Client: My target is a bacterial bleomycin resistance protein: MTTFTALRPVLWTENIDETIGFYTRILGFTLMGRNDDWQWASIRKDDIQIMLSQPNAHEKKEGIGFTGSFYFNVDDVDDLWEDLKTKAKICYEIETFDWDMREFAVYDNNGYILQFGQPVDNIGNTE

My starting nanobody is: QVQLVESGGGLVQAGGSLTLSCVASGRTSSIDRMGWFRQAPGKEREFVAAIFWRSGSTNYADSVKGRFTISRDDAKNTVYLQMNSLKPEETAVYYCAALVINFSPDAVTSESYWGQGTQVTVSS

Co-folded model of the target and the binder:
Amino acid sequence: MTTFTALRPVLWTENIDETIGFYTRILGFTLMGRNDDWQWASIRKDDIQIMLSQPNAHEKKEGIGFTGSFYFNVDDVDDLWEDLKTKAKICYEIETFDWDMREFAVYDNNGYILQFGQPVDNIGNTE
Amino acid sequence: QVQLVESGGGLVQAGGSLTLSCVASGRTSSIDRMGWFRQAPGKEREFVAAIFWRSGSTNYADSVKGRFTISRDDAKNTVYLQMNSLKPEETAVYYCAALVINFSPDAVTSESYWGQGTQVTVSS
Repeated sequence: MTTFTALRPVLWTENIDETIGFYTRILGFTLMGRNDDWQWASIRKDDIQIMLSQPNAHEKKEGIGFTGSFYFNVDDVDDLWEDLKTKAKICYEIETFDWDMREFAVYDNNGYILQFGQPVDNIGNTE
Repeated sequence: QVQLVESGGGLVQAGGSLTLSCVASGRTSSIDRMGWFRQAPGKEREFVAAIFWRSGSTNYADSVKGRFTISRDDAKNTVYLQMNSLKPEETAVYYCAALVINFSPDAVTSESYWGQGTQVTVSS
């Protein structure tokens, strides 16, 4: 019955300035706000909104506790690959996979896995 | 607007204990976390402790871990800072602070609110 209308993840980082730099300079996000006293920031690219925050006591003890990834659908994965392949640490190189997605993945500066994918049916439509 | 009022500061001997209180009022529904910062004369304001409002998780500056405890009274919008084994270098004005996060369709933004400060003096 309840409709979910948005998802805005919070990424925990000990290195807020470095993380802002990765997402803004390398991935092209816009810094929407920051609060240096609280080590908090808000970043956005297109419809994607992410918050950055210093970790709580549990996260400091364990480092990054997240074992998944973030999968972004993009409208031109080949163009993004050519841009990022020399700028970010590669998790896996661009390939067309058996599930009909063309995708690659990188790590952010904290070690979060960022996947980028485009449906095969859409690759010819960006001309 | 959120308003924050500190109390409990004062003079204490080294090794002593002191409890600070902070009452939040106004539009408190958007508070993400509350906590304490301190500023000694001639120094920058520094983080001391925070409590995340929804989860109750806490965070402490390394210099106070094991000696200071932050806690809250959910019903009264009040946070407490219990300070034990106080050191002379902890003499400072202690500020209560709140981080408010504002969610809108177009952006997530934040704003800090600060109390007036309460003096803590730790004598040798």

How does it sit?

Consultant: The structures and binding effects here are a model's predictions, presumably reasonable but not measured. Numbering runs sequentially along each chain.

CDR3 supplies most contacts. Its L99, I101, V108 and S110 gather around target W40, while its backbone hydrogen-bonds to target R8, S42, R44 and Q49. Binder R33, F37, A97 and L99 surround target W38, and framework R45 forms a salt bridge with target D37. CDR2 meets the target loop around N56.

Client: For binding, is S112→L in CDR3 an improvement or a regression?

Consultant: A predicted regression. The serine hydrogen-bonds to target N35, whereas the leucine design has no reliable placement. Leucine may be too bulky here.

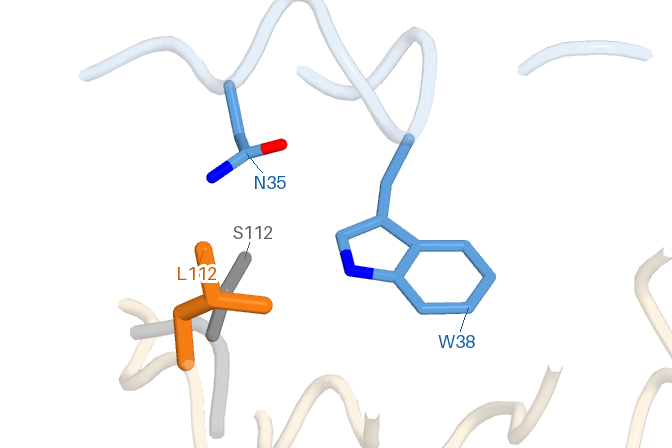
S112→L near target N35 and W38, with the old side chain gray, the new one orange and target residues blue. Only one of the repeated predictions is pictured each time, with dashes for its possible hydrogen bonds; only those that persist from model to model count as bonds in the text.

Client: Any binding penalty from S112→G?

Consultant: None predicted, and no bonus either, so serine stays. Glycine gives up the hydrogen bond and only grazes target N35, while binder N59 and P105 gain bonds. Small size may matter more here than that one bond.

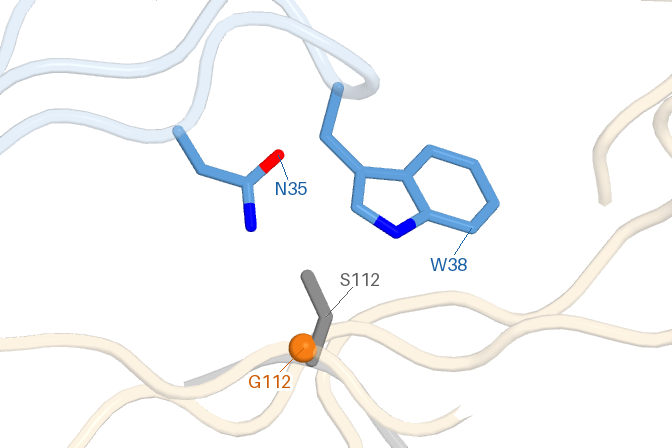
S112→G near target N35 and W38.

Client: Does S57→G in CDR2 reduce the binder's hold?

Consultant: No, the predicted hold becomes firmer, making this the current lead. Serine rests against target N56, which glycine hardly reaches. Binder T58 loses its backbone bond to target A57, but binder R33 bonds to target Q54, and binder F52 and N59 engage target P55. Removing the side chain may let the loops settle together.

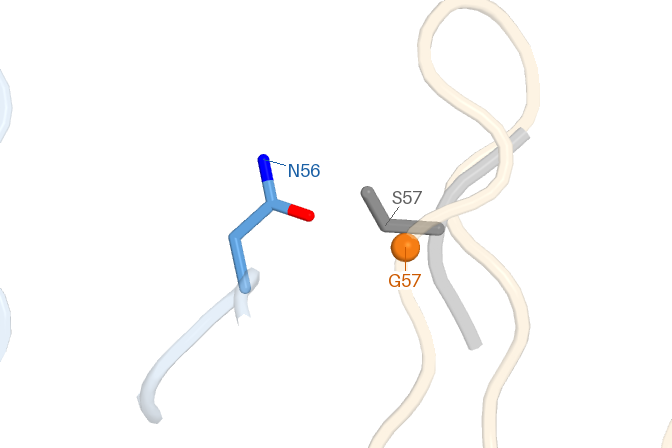
S57→G beside target N56.

Client: Is G57→R an improvement or a regression over the current lead?

Consultant: A regression in the model, so glycine stays. Arginine restores packing against target N56, but the new contacts of binder R33 and F52 disappear. Like serine, it may obstruct its neighbours' fit.

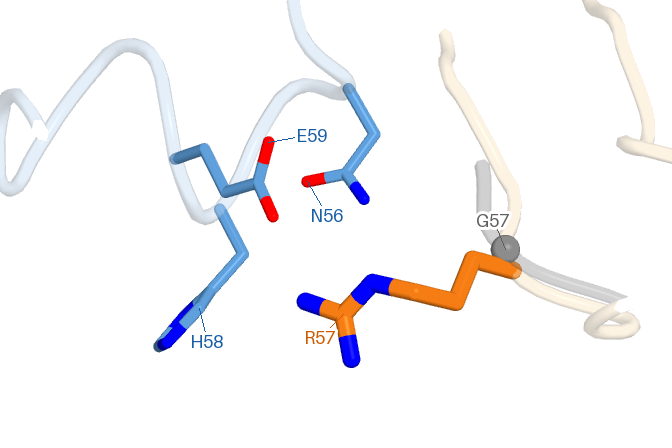
G57→R near target N56, H58 and E59.

Client: Any penalty from S110→R in CDR3?

Consultant: Yes, a large predicted penalty. Serine lies against target W40, and with arginine no dependable pose emerges. A long, charged side chain probably cannot fit beside that ring.

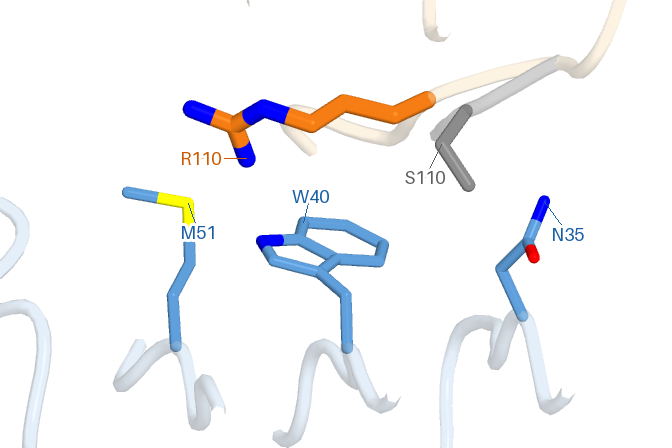
S110→R near target N35, W40 and M51.

Client: Do A98→F, I101→A, T109→S and S112→D together loosen the hold?

Consultant: Yes, the expected hold is greatly reduced. In the current lead's CDR3, A98 and T109 skim target W38 and W40 respectively, I101 presses on target W40, and S112 bonds to target N35 and W38. The new design cannot be placed with confidence, and no single mutation can be blamed.

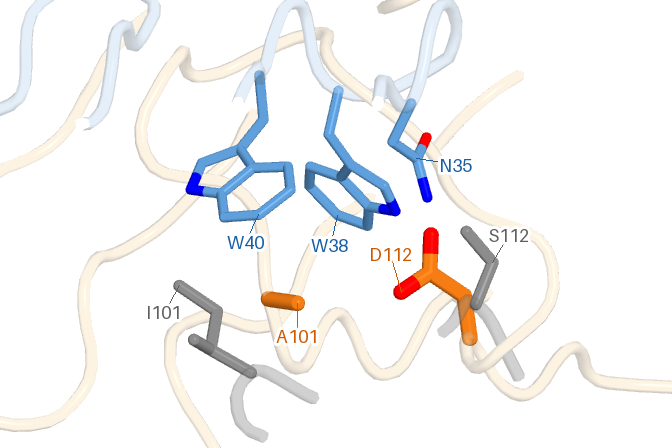
S112→D and I101→A laid onto the earlier design's pose, near target N35, W38 and W40.

Client: Are A50→V, F52→W, A97→V and D106→R an improvement or a regression?

Consultant: A computed regression. Both valines contact target W38, which binder A97 already does and A50 scarcely does. Tryptophan adds target Q54 to phenylalanine's contacts. Binder R106 keeps the backbone bond to target R44 but brings two positive charges together, a possible cost that this combination doesn't isolate.

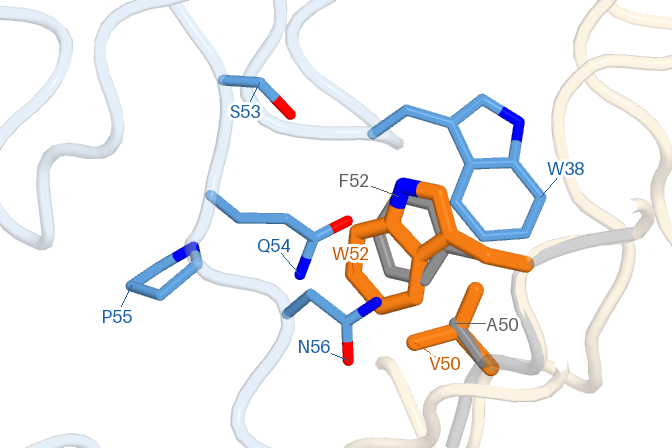
F52→W and A50→V near target W38, S53, Q54, P55 and N56.

Client: Any binding penalty from F103→D in CDR3?

Consultant: None, and no bonus either, by prediction. Phenylalanine's packing against target M51 gives way to a salt bridge with target R8. The two interactions seem to trade evenly, and F103 stays.

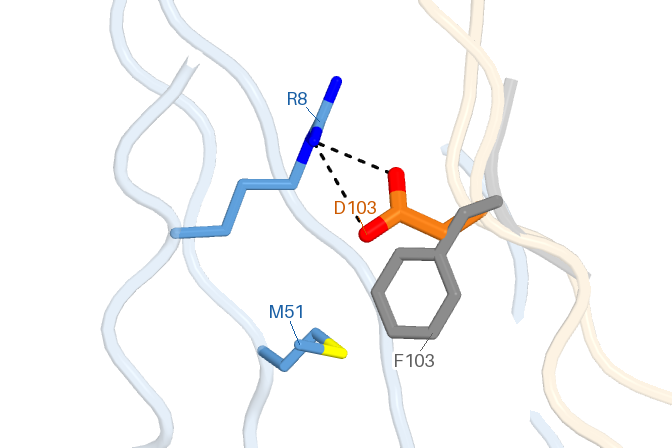
F103→D near target R8 and M51.

Client: Do T58→I, F103→L and S112→R reduce the hold?

Consultant: Yes, the modelled hold is reduced. Binder position 58 loses a backbone bond to target N56, and L103 only brushes target M51. Binder R112 exchanges serine's hydrogen bonds for packing on target N35 and a salt bridge with target D37. Despite added packing elsewhere, binder R33 and F52 lose target Q54 and P55. A new salt bridge need not bring a net gain.

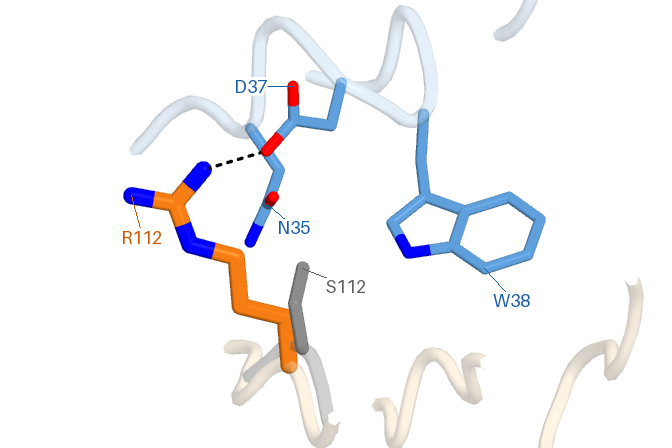
S112→R near target N35, D37 and W38.

Client: Improvement or regression with L99→Y, I101→F and S104→T in CDR3?

Consultant: A predicted regression. The aromatics keep the contacts with the target's tryptophans, tyrosine adds target N35, and threonine keeps the backbone bond to target R8. However, binder R33 loses its bonds to target S53 and Q54, and binder F52 leaves target P55. The larger rings may shift the binder's seating.

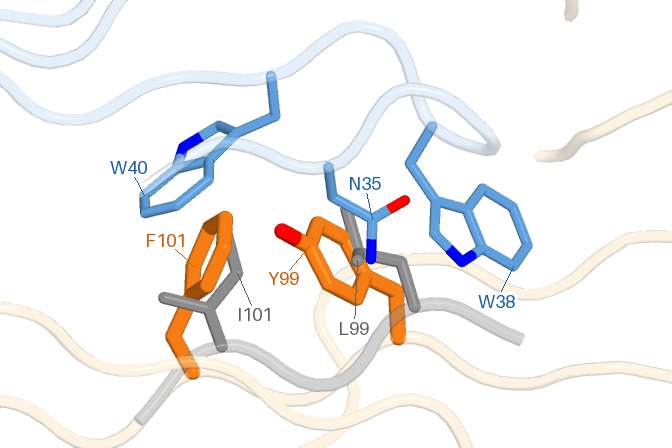
L99→Y and I101→F near target N35, W38 and W40.

Client: Any penalty from F52→W, S55→T, I101→L and N102→L?

Consultant: None; it's a predicted bonus, and all four join S57→G in the current lead. Binder W52 extends across target Q54 as well as P55 and N56, though binder T55 loses serine's bond to that asparagine. Position 101 still meets target W40, and 102 still lacks a steady contact.

Elsewhere, binder T58 and P105 gain backbone bonds, binder D106 gains a salt bridge with target R44, and binder S112 loses its bond to target W38. Tryptophan's broader face may help, but it also appears in a losing combination, so credit stays with the group.

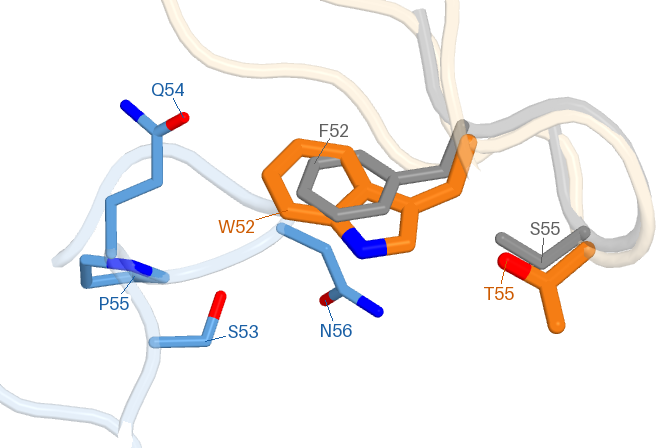
F52→W and S55→T near target S53, Q54, P55 and N56.

Client: Does D32→S in CDR1 weaken the hold?

Consultant: No, the computed hold is about the same, so D32 stays. Neither residue steadily touches the target. Binder S110 and S112 gain hydrogen bonds while binder L99 leaves target W40, changes that may cancel.

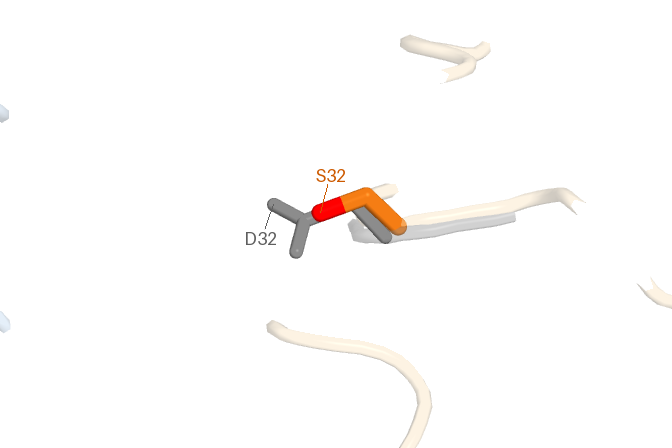
D32→S, with no target residue close enough to draw.

Client: Are R54→S, S104→L and T109→Y an improvement or a regression?

Consultant: A predicted improvement, and this becomes the current lead. Binder position 54 still has no steady contact, 104 keeps its backbone bond to target R8, and tyrosine lightly touches target M32 as well as W40. Binder N59, P105 and D106 each lose a polar interaction. These contacts don't explain the gain.

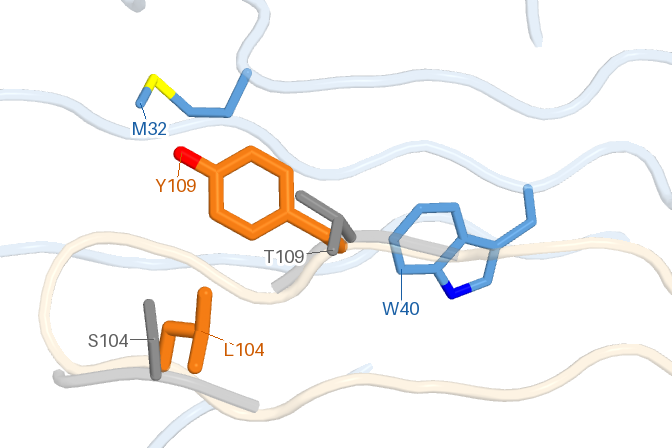
S104→L and T109→Y near target M32 and W40.

Client: Any binding penalty from A107→V in CDR3?

Consultant: Yes, a penalty is predicted. Both residues lean on target M32, but with valine, neighbouring binder V108 loses its backbone bond to target S42, although binder P105 gains one to target R8. The branched side chain may nudge the loop off the target strand.

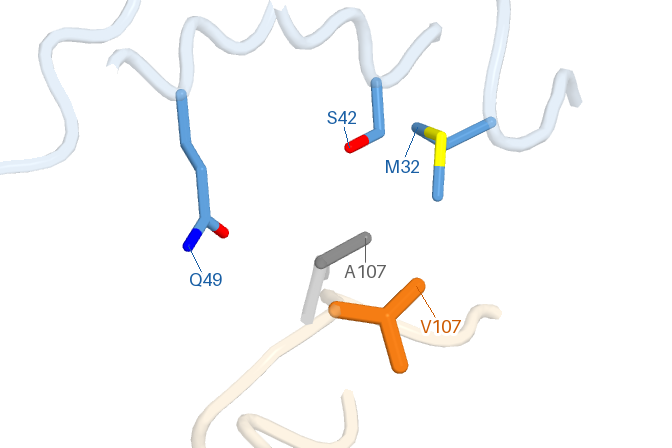
A107→V near target M32, S42 and Q49.

Client: Do G57→S, L101→I and L104→S, all returns to starting residues, reduce the hold?

Consultant: Yes, the predicted hold drops sharply. Binder S57 again rests on target N56, isoleucine touches target M51 besides W40, and position 104 keeps its backbone bond. Binder D106 replaces P105 in bonding to target Q49, binder R33 loses its bond to the target's W38 backbone, and binder A107 leaves target M32. This fits glycine's earlier benefit, but the leucines' shares remain unresolved.

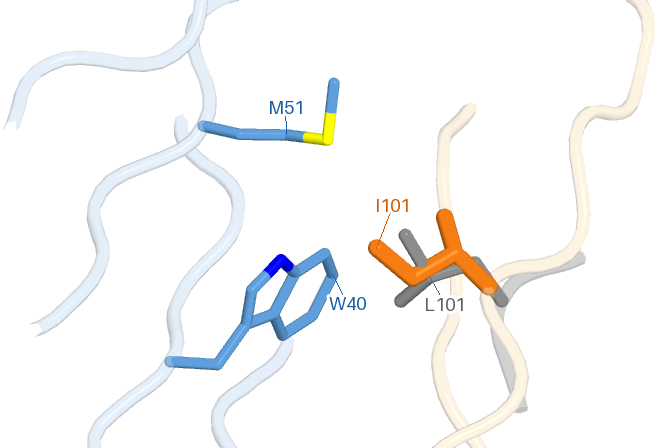
L101→I near target W40 and M51.

Client: Is D106→E in CDR3 an improvement or a regression?

Consultant: Neither; it is predicted to perform on par, so D106 stays. Both residues bond to target R44 through the backbone and carry a negative charge, so the extra length apparently matters little.

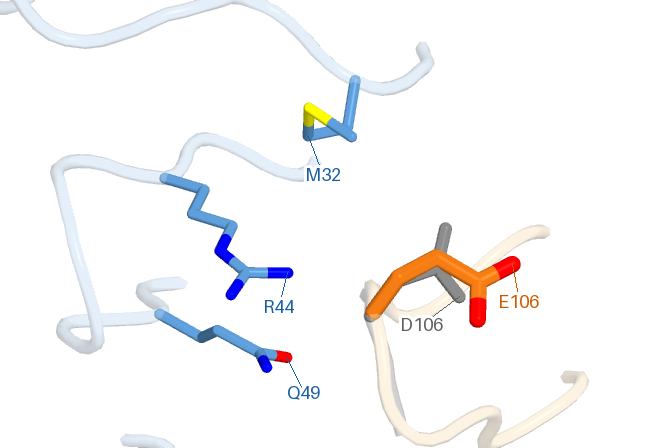
D106→E near target M32, R44 and Q49.

Client: Which design is best overall?

Consultant: The one carrying F52→W, R54→S, S55→T, S57→G, I101→L, N102→L, S104→L and T109→Y. Its predicted binding is far better than the start's, with moderate confidence in the interface. Its sequence is: QVQLVESGGGLVQAGGSLTLSCVASGRTSSIDRMGWFRQAPGKEREFVAAIWWSTGGTNYADSVKGRFTISRDDAKNTVYLQMNSLKPEETAVYYCAALVLLFLPDAVYSESYWGQGTQVTVSS

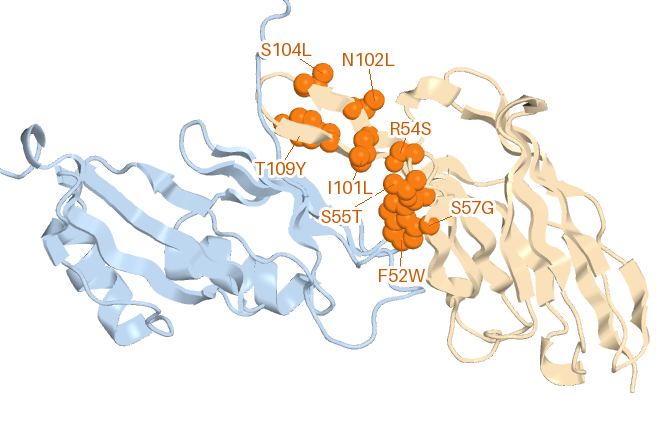
The whole final complex, with the target pale blue, the binder pale orange and side chains that differ from the start as orange spheres.

Client: What does this target want from a binder?

Consultant: The predictions favor largely hydrophobic cover for target W38 and W40, from binder F37, A97, L99, L101 and V108. Around it, binder R33 bonds to target S53 and Q54, binder R45 pairs with target D37, and the CDR3 backbone bonds to target R8, S42, R44 and Q49.

Against the target's Q54–N56 loop, they favor glycine at binder position 57, the only gain isolated to one mutation, alongside an aromatic at 52. Binder position 103 accepts phenylalanine or aspartate, and 106 accepts either acid. The predictions favor keeping binder positions 107, 110 and 112 small, above all avoiding arginine at 110. More tentatively, since the evidence comes from combinations, they discourage aromatics at 99 and 101 and a positive charge beside target R44.